A nanobody against Rpo4, edit by edit

The surface this nanobody covered had an extended stretch of chain near the target's N-terminus, with exposed backbone to pair with, and beside it a helical face of hydrophobic side chains bordered by charged ones. The target was Rpo4, a subunit of DNA-directed RNA polymerase, from Candidatus Pacearchaeota. All structures and binding outcomes described here came from computer prediction, and none was measured.

Target sequence: MIKSKEPITLAEVRDICKDKEENEKAKQILSYAKQFSKLKTEDALKLKKELQELGIAKLRALHIVKIIDVMPEDADDVRKIFVDDISLNQDEISKILETVKKYNE

Starting nanobody: QVQLVESGGGLVQAGGSLRLSCAASGSINGNFIMGWYRQAPGKERELVAAIFRSGDDTYYADSVKGRFTISRDNAKNTVYLQMNSLKPEDTAVYYCAALDLLTMMAYWGQGTQVTVSS

Here is the predicted structure of the unmutated complex.
Amino acid sequence: MIKSKEPITLAEVRDICKDKEENEKAKQILSYAKQFSKLKTEDALKLKKELQELGIAKLRALHIVKIIDVMPEDADDVRKIFVDDISLNQDEISKILETVKKYNE
Amino acid sequence: QVQLVESGGGLVQAGGSLRLSCAASGSINGNFIMGWYRQAPGKERELVAAIFRSGDDTYYADSVKGRFTISRDNAKNTVYLQMNSLKPEDTAVYYCAALDLLTMMAYWGQGTQVTVSS
Repeated sequence: MIKSKEPITLAEVRDICKDKEENEKAKQILSYAKQFSKLKTEDALKLKKELQELGIAKLRALHIVKIIDVMPEDADDVRKIFVDDISLNQDEISKILETVKKYNE
Repeated sequence: QVQLVESGGGLVQAGGSLRLSCAASGSINGNFIMGWYRQAPGKERELVAAIFRSGDDTYYADSVKGRFTISRDNAKNTVYLQMNSLKPEDTAVYYCAALDLLTMMAYWGQGTQVTVSS
């Protein structure tokens, strides 16, 4: 029996697929993960924990990983992530942006 | 319907060896990458090793390179982690994981305790 399932970040995928020069599938996946991942895996996992600790009940594991992979810069970016899914209020959006901003250096 | 069953954990003296096994069954298809994560008390879960379906491509965390070896038996959908030269720092719950890189989802087992005493 599976005890849990959770999404994984593009940073983690990048690390798994790195330096697999003779594996065409891994190279294809790596190309995608390198193009769209923004953070070192260590930082991505720290940000994941901090976003979880915000306690925003609407924010599920998949949403948190999308935030990490996208690294939204403003409220419009956040709203685009959740279009046709959930609706966040301004306070929730601001908390997300403040948290993400710590890792934008 | 997906099952991951870990076995082989236990108590071992520093410098010793231990072999973990993970049997995968159910709807996990042959496109999954298999791996092992570990979580020590008070620390985040970390990826220790992973192996692609081909068996030729592997990943190891720097902390275990040269000491741990991951291998797989595709006919049995089973993955092994051979842990040599064990250190007290290797003490953790070890989780088998199936990684679907197309859907970006990880599936986790119940975990098995490994305790390395000095």

Residues are numbered sequentially along each chain, without an antibody numbering scheme. At the start, the binder's Met104, Ala106 and Trp108 formed backbone hydrogen bonds along the target's N-terminal stretch, while Phe52 in CDR2 lay against the target's Ile16, Cys17, Lys20 and Ala26. Each step made an edit to the best design so far, called the parent.

Step 1. A106D put an acid in CDR3, where the binder's Ala106 had shared a backbone hydrogen bond with the target's Glu6. The variant ranked lower and was dropped. It could not be placed reliably on the target, so its contacts were unknown, but repulsion between the new carboxylate and Glu6 was a plausible cause.

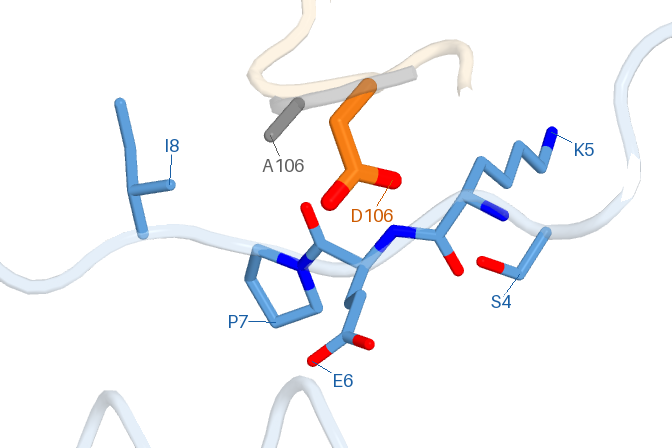
A106D laid onto the parent's pose near target residues Ser4 to Ile8, with the old side chain in gray, the new one in orange and the target's residues in blue. In every panel, a dashed line is a polar contact in that particular model; the text goes by what most predictions agree on, which may be fewer bonds.

Step 2. D57R reversed a charge in CDR2. The binder's Asp57 had rested against the target's Lys20 and hydrogen-bonded to Asn23. The calculation disfavored the edit, and the parent stayed. No dependable binding geometry emerged, though a long, positive side chain was probably a poor neighbor for Lys20.

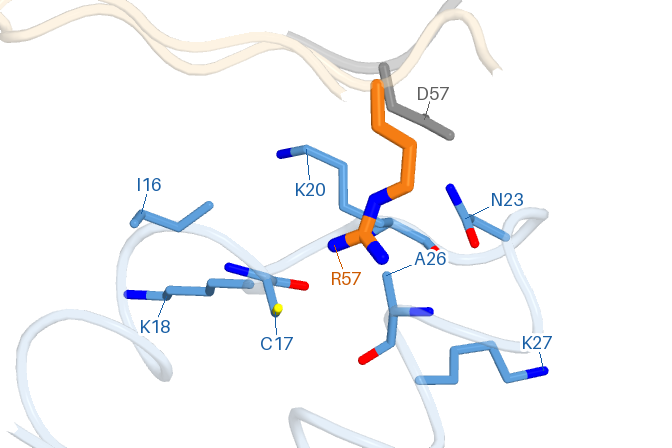
D57R laid onto the parent's pose, with target residues including Lys18, Lys20, Asn23 and Lys27.

Step 3. A106R placed a long, basic side chain on the CDR3 alanine whose backbone paired with the target's Glu6. The modelled interface improved greatly, and this design became the parent. Arg106 kept the backbone bond, lay against the target's Ile8 and formed salt bridges with Glu6 and Glu12. Those acids likely explained both this gain and the loss with aspartate, and apparently outweighed the like charge of the target's nearby Lys48. Elsewhere, the binder's Phe52 and Ser54 gained contacts with Asn23, and Trp108 a hydrogen bond to Glu6, while contacts with the target's Ile2, Lys3 and Asp15 were lost.

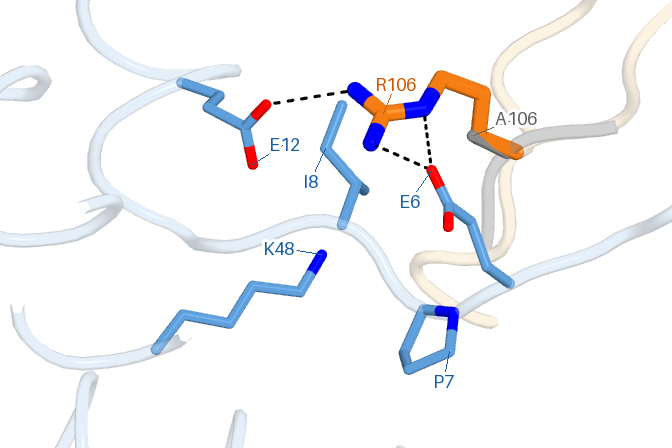
A106R with the target's Glu6, Pro7, Ile8, Glu12 and Lys48.

Step 4. A50G removed the methyl group of a CDR2 alanine that only grazed the target's Ile16. The design ranked far lower and was discarded. Gly50 made no lasting contact, the binder's Phe52 and Tyr59 came away from Ile16, and Leu101 lost the target's Val13. The methyl may have supported the surrounding hydrophobic cluster, or glycine may have loosened the backbone beneath it.

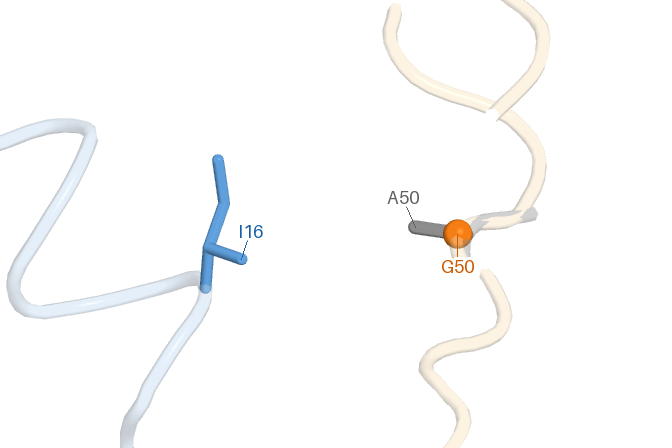
A50G beside the target's Ile16.

Step 5. D57N exchanged the acid of the binder's Asp57, which touched the target's Lys20 and hydrogen-bonded to Asn23, for an amide of similar size. The modelled interface deteriorated sharply, so Asp57 was kept. Asn57 still touched Lys20, but its hydrogen bond went to the backbone of the target's Glu21 instead. The binder's Phe52 lost Asn23 and Ala26, and Asn31 lost its bond to Lys25. Together with the arginine result, this suggested that a negative charge helped seat CDR2 against this lysine-rich region.

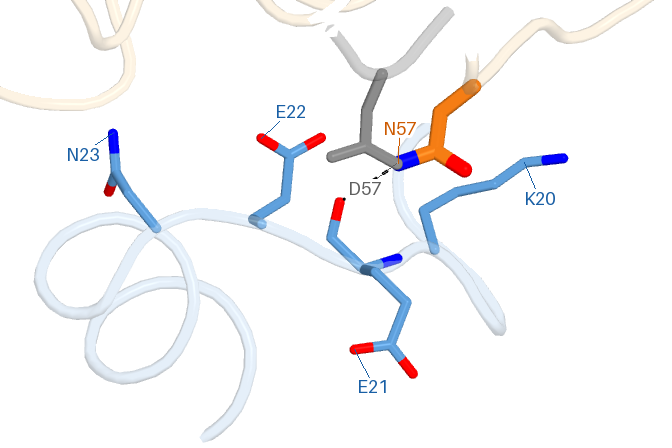
D57N with the target's Lys20, Glu21, Glu22 and Asn23.

Step 6. R53M replaced a CDR2 arginine that had no consistent contact with the target. The calculation favored the edit, and it was carried forward alongside A106R. Met53 did not engage the target either, so the contacts left the gain unexplained. Removing a positive charge from a loop facing lysines might have helped, as might a change in the loop's preferred shape.

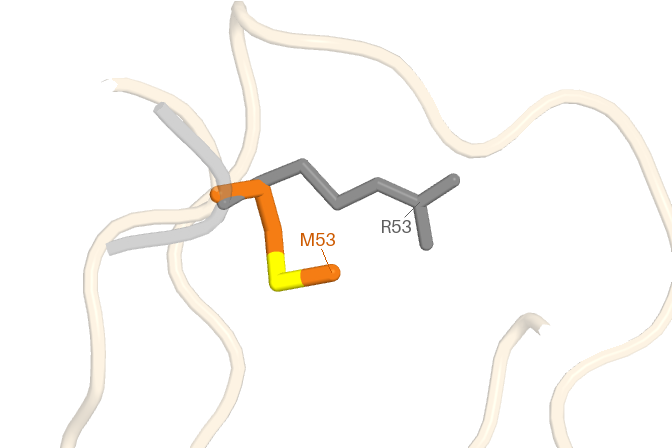
R53M, with no target residue close enough to be drawn.

Step 7. G30R added a large, basic side chain in CDR1, where the binder's Gly30 just brushed the target's Lys25. The ranking was about the same, and the parent was retained. Arg30 had equally faint contact with Lys25, which suggested that its side chain stayed clear of the interface.

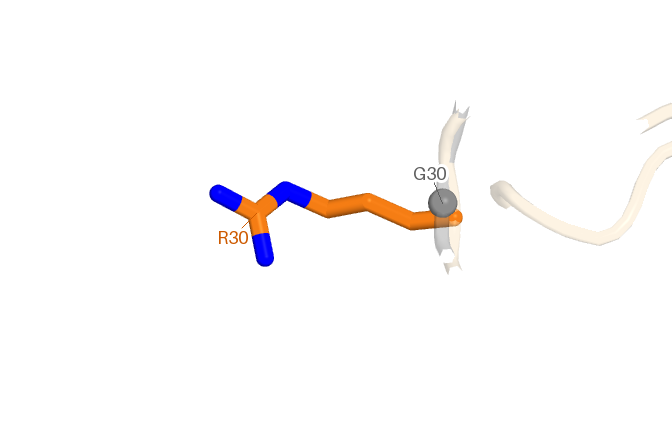
G30R, with no target residue within drawing range.

Step 8. M105F introduced an aromatic ring in CDR3, where the binder's Met105 lay along the target's Lys5, Glu6 and Pro7. The calculation had no real preference, so methionine stayed. Phe105 covered the same residues, and either hydrophobic side chain seemed adequate for that surface.

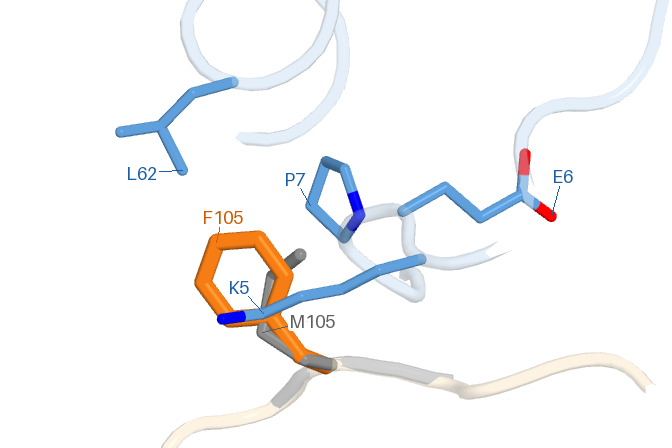
M105F with the target's Lys5, Glu6, Pro7 and Leu62.

Step 9. N29D put a negative charge on a CDR1 asparagine that made no regular contact with the target. The modelled interface was essentially unchanged, and the edit was not kept. Asp29 also found no partner, probably sitting too far from the target's lysines to benefit.

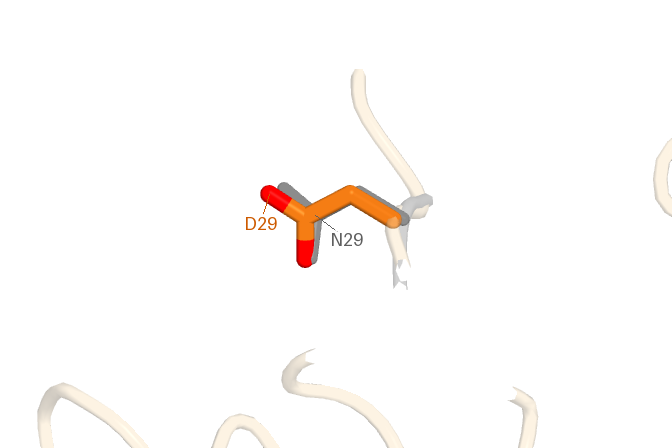
N29D, with no target residue near enough to show.

Step 10. R106Y substituted tyrosine for the binder's Arg106, which bridged the target's Glu6 and Glu12 and leaned on Ile8. The variant was strongly disfavored by the calculation and set aside. Its placement on the target was uncertain. A neutral ring could not have supplied the salt bridges, and it may also have fitted poorly where a flexible chain had lain.

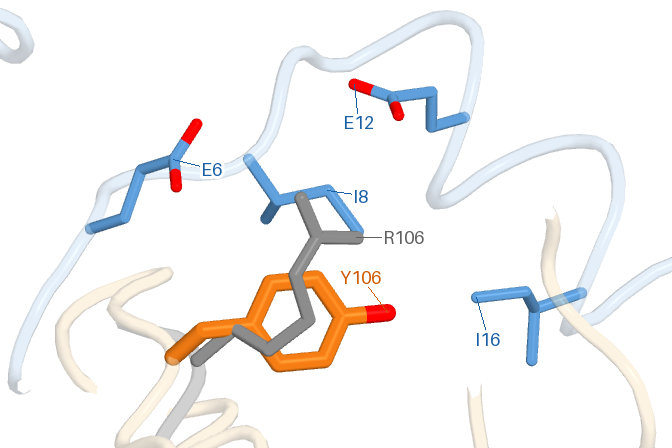
R106Y with the target's Glu6, Ile8, Glu12 and Ile16.

Step 11. R106W tried a larger ring in place of the same arginine, with its hold on the target's Glu6, Ile8 and Glu12. This design ranked far below the parent, which kept Arg106. Again the model settled on no trustworthy arrangement. Across alanine, aspartate, tyrosine and tryptophan, the simplest reading was that this site rewarded positive charge with reach, for which bulk was no substitute.

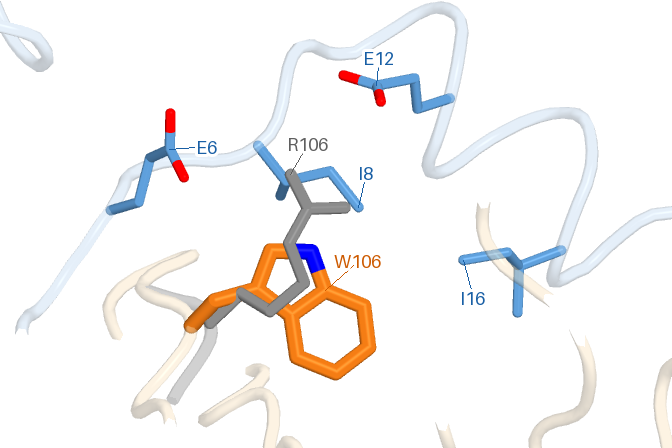
R106W with the target's Glu6, Ile8, Glu12 and Ile16.

Step 12. T103Y enlarged a CDR3 threonine that had no persistent partner on the target. The variant ranked about level with the parent and was not adopted. Tyr103 found no partner either, so this side chain presumably pointed away, even though the neighboring Met104 was closely engaged.

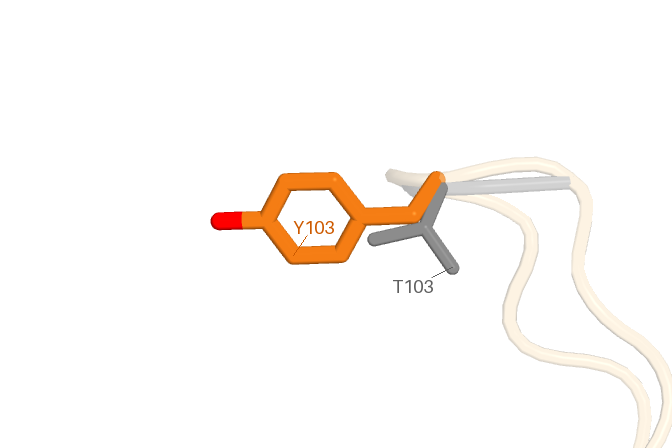
T103Y, with no target residue close enough to appear.

Step 13. Y107Q replaced the CDR3 tyrosine that rested on the target's Lys5. The ranking hardly moved, and tyrosine stayed. Gln107 only skimmed the target's Ser4 and Lys5, while the binder's Trp108 lost Ile2 and Asp57 gained contact with Lys20. The ring apparently contributed little, or the small shifts offset one another.

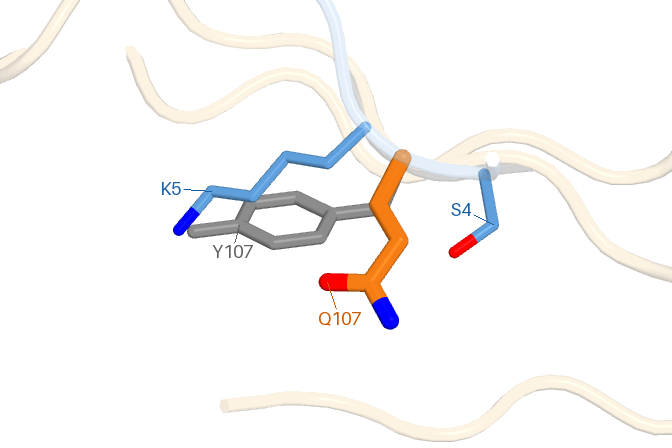
Y107Q with the target's Ser4 and Lys5.

Step 14. G30S gave a small polar side chain to the CDR1 glycine at the fringe of the target's Lys25. The calculation neither favored nor disfavored it, leaving the parent in place. Ser30 made the same marginal contact. With glycine, serine and arginine ranking alike, this position appeared tolerant.

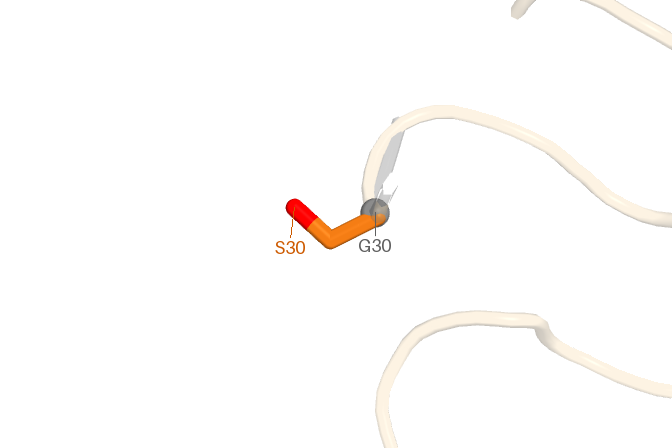
G30S, with no target residue in range to be drawn.

Step 15. N31D made an acid of the binder's Asn31, the CDR1 residue hydrogen-bonded to the target's Lys25. The modelled interface held about steady, and the edit was left out. Asp31 did form a salt bridge with Lys25. At what was probably an exposed edge, the ion pair may have been worth no more than the hydrogen bond it replaced.

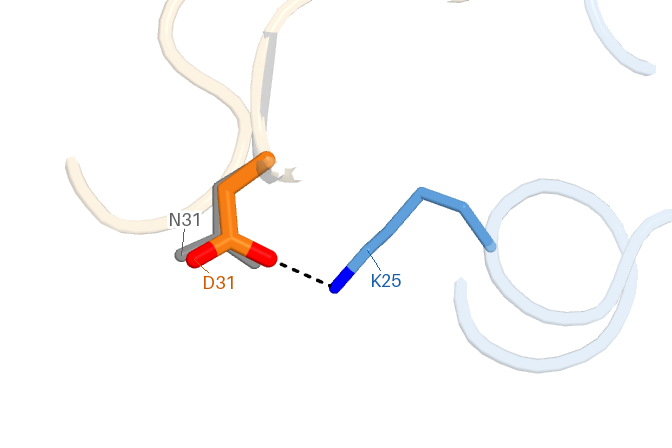
N31D beside the target's Lys25.

Step 16. N31W put a large aromatic group on that same position, where asparagine bonded to the target's Lys25. The design ranked lower and was not kept. Trp31 lay against the target's Lys25 and Ile29, and the binder's Ser54 also reached Lys25. However, the polar bond was gone, the binder's Phe52 and Asp57 lost packing against Asn23, and Tyr59 left Ile16. The ring seemed to gain its own contacts at the expense of CDR2's fit.

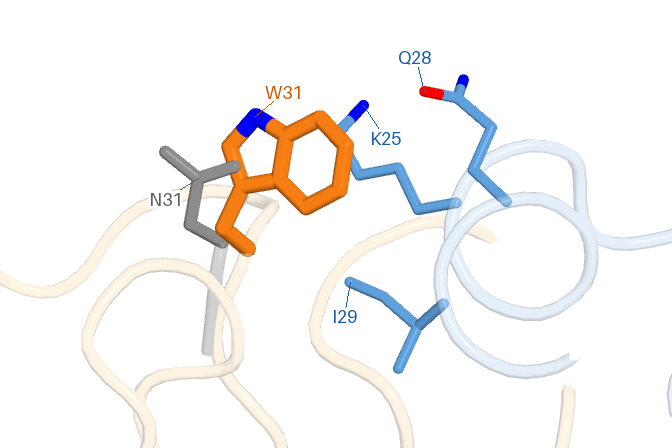
N31W with the target's Lys25, Gln28 and Ile29.

The best design overall was the one from step 6, carrying R53M+A106R. It ranked far higher than the starting nanobody, and its interface was predicted with confidence.

Final nanobody: QVQLVESGGGLVQAGGSLRLSCAASGSINGNFIMGWYRQAPGKERELVAAIFMSGDDTYYADSVKGRFTISRDNAKNTVYLQMNSLKPEDTAVYYCAALDLLTMMRYWGQGTQVTVSS

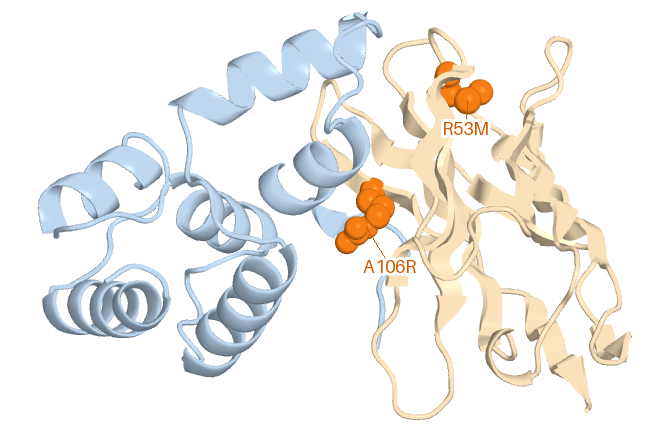
The whole final complex, with the target in pale blue, the binder in pale orange and the side chains that differ from the start as orange spheres.

On this target, the predictions favored a binder that paired its backbone with the N-terminal stretch, through Met104, Arg106 and Trp108, and covered the helical face with hydrophobic side chains. The binder's Ile33, Leu47, Phe52 and Tyr59 gathered around the target's Ile16, Met104 covered Leu10 and Val13, and Leu101 met Ile29, although none of those side chains was varied. The clearest preferences were for arginine at binder position 106, reaching Glu6 and Glu12, aspartate at 57, by Lys20 and Asn23, and alanine over glycine at 50. Methionine was preferred to arginine at 53, for reasons that stayed unclear.

Binder position 31 suited a small polar partner for the target's Lys25, and 105 accepted either hydrophobic residue tried, while 29, 30, 103 and 107 were indifferent to the edits made. The predictions argued against an acid or an aromatic ring at 106, removing or reversing the charge at 57, glycine at 50 and tryptophan at 31.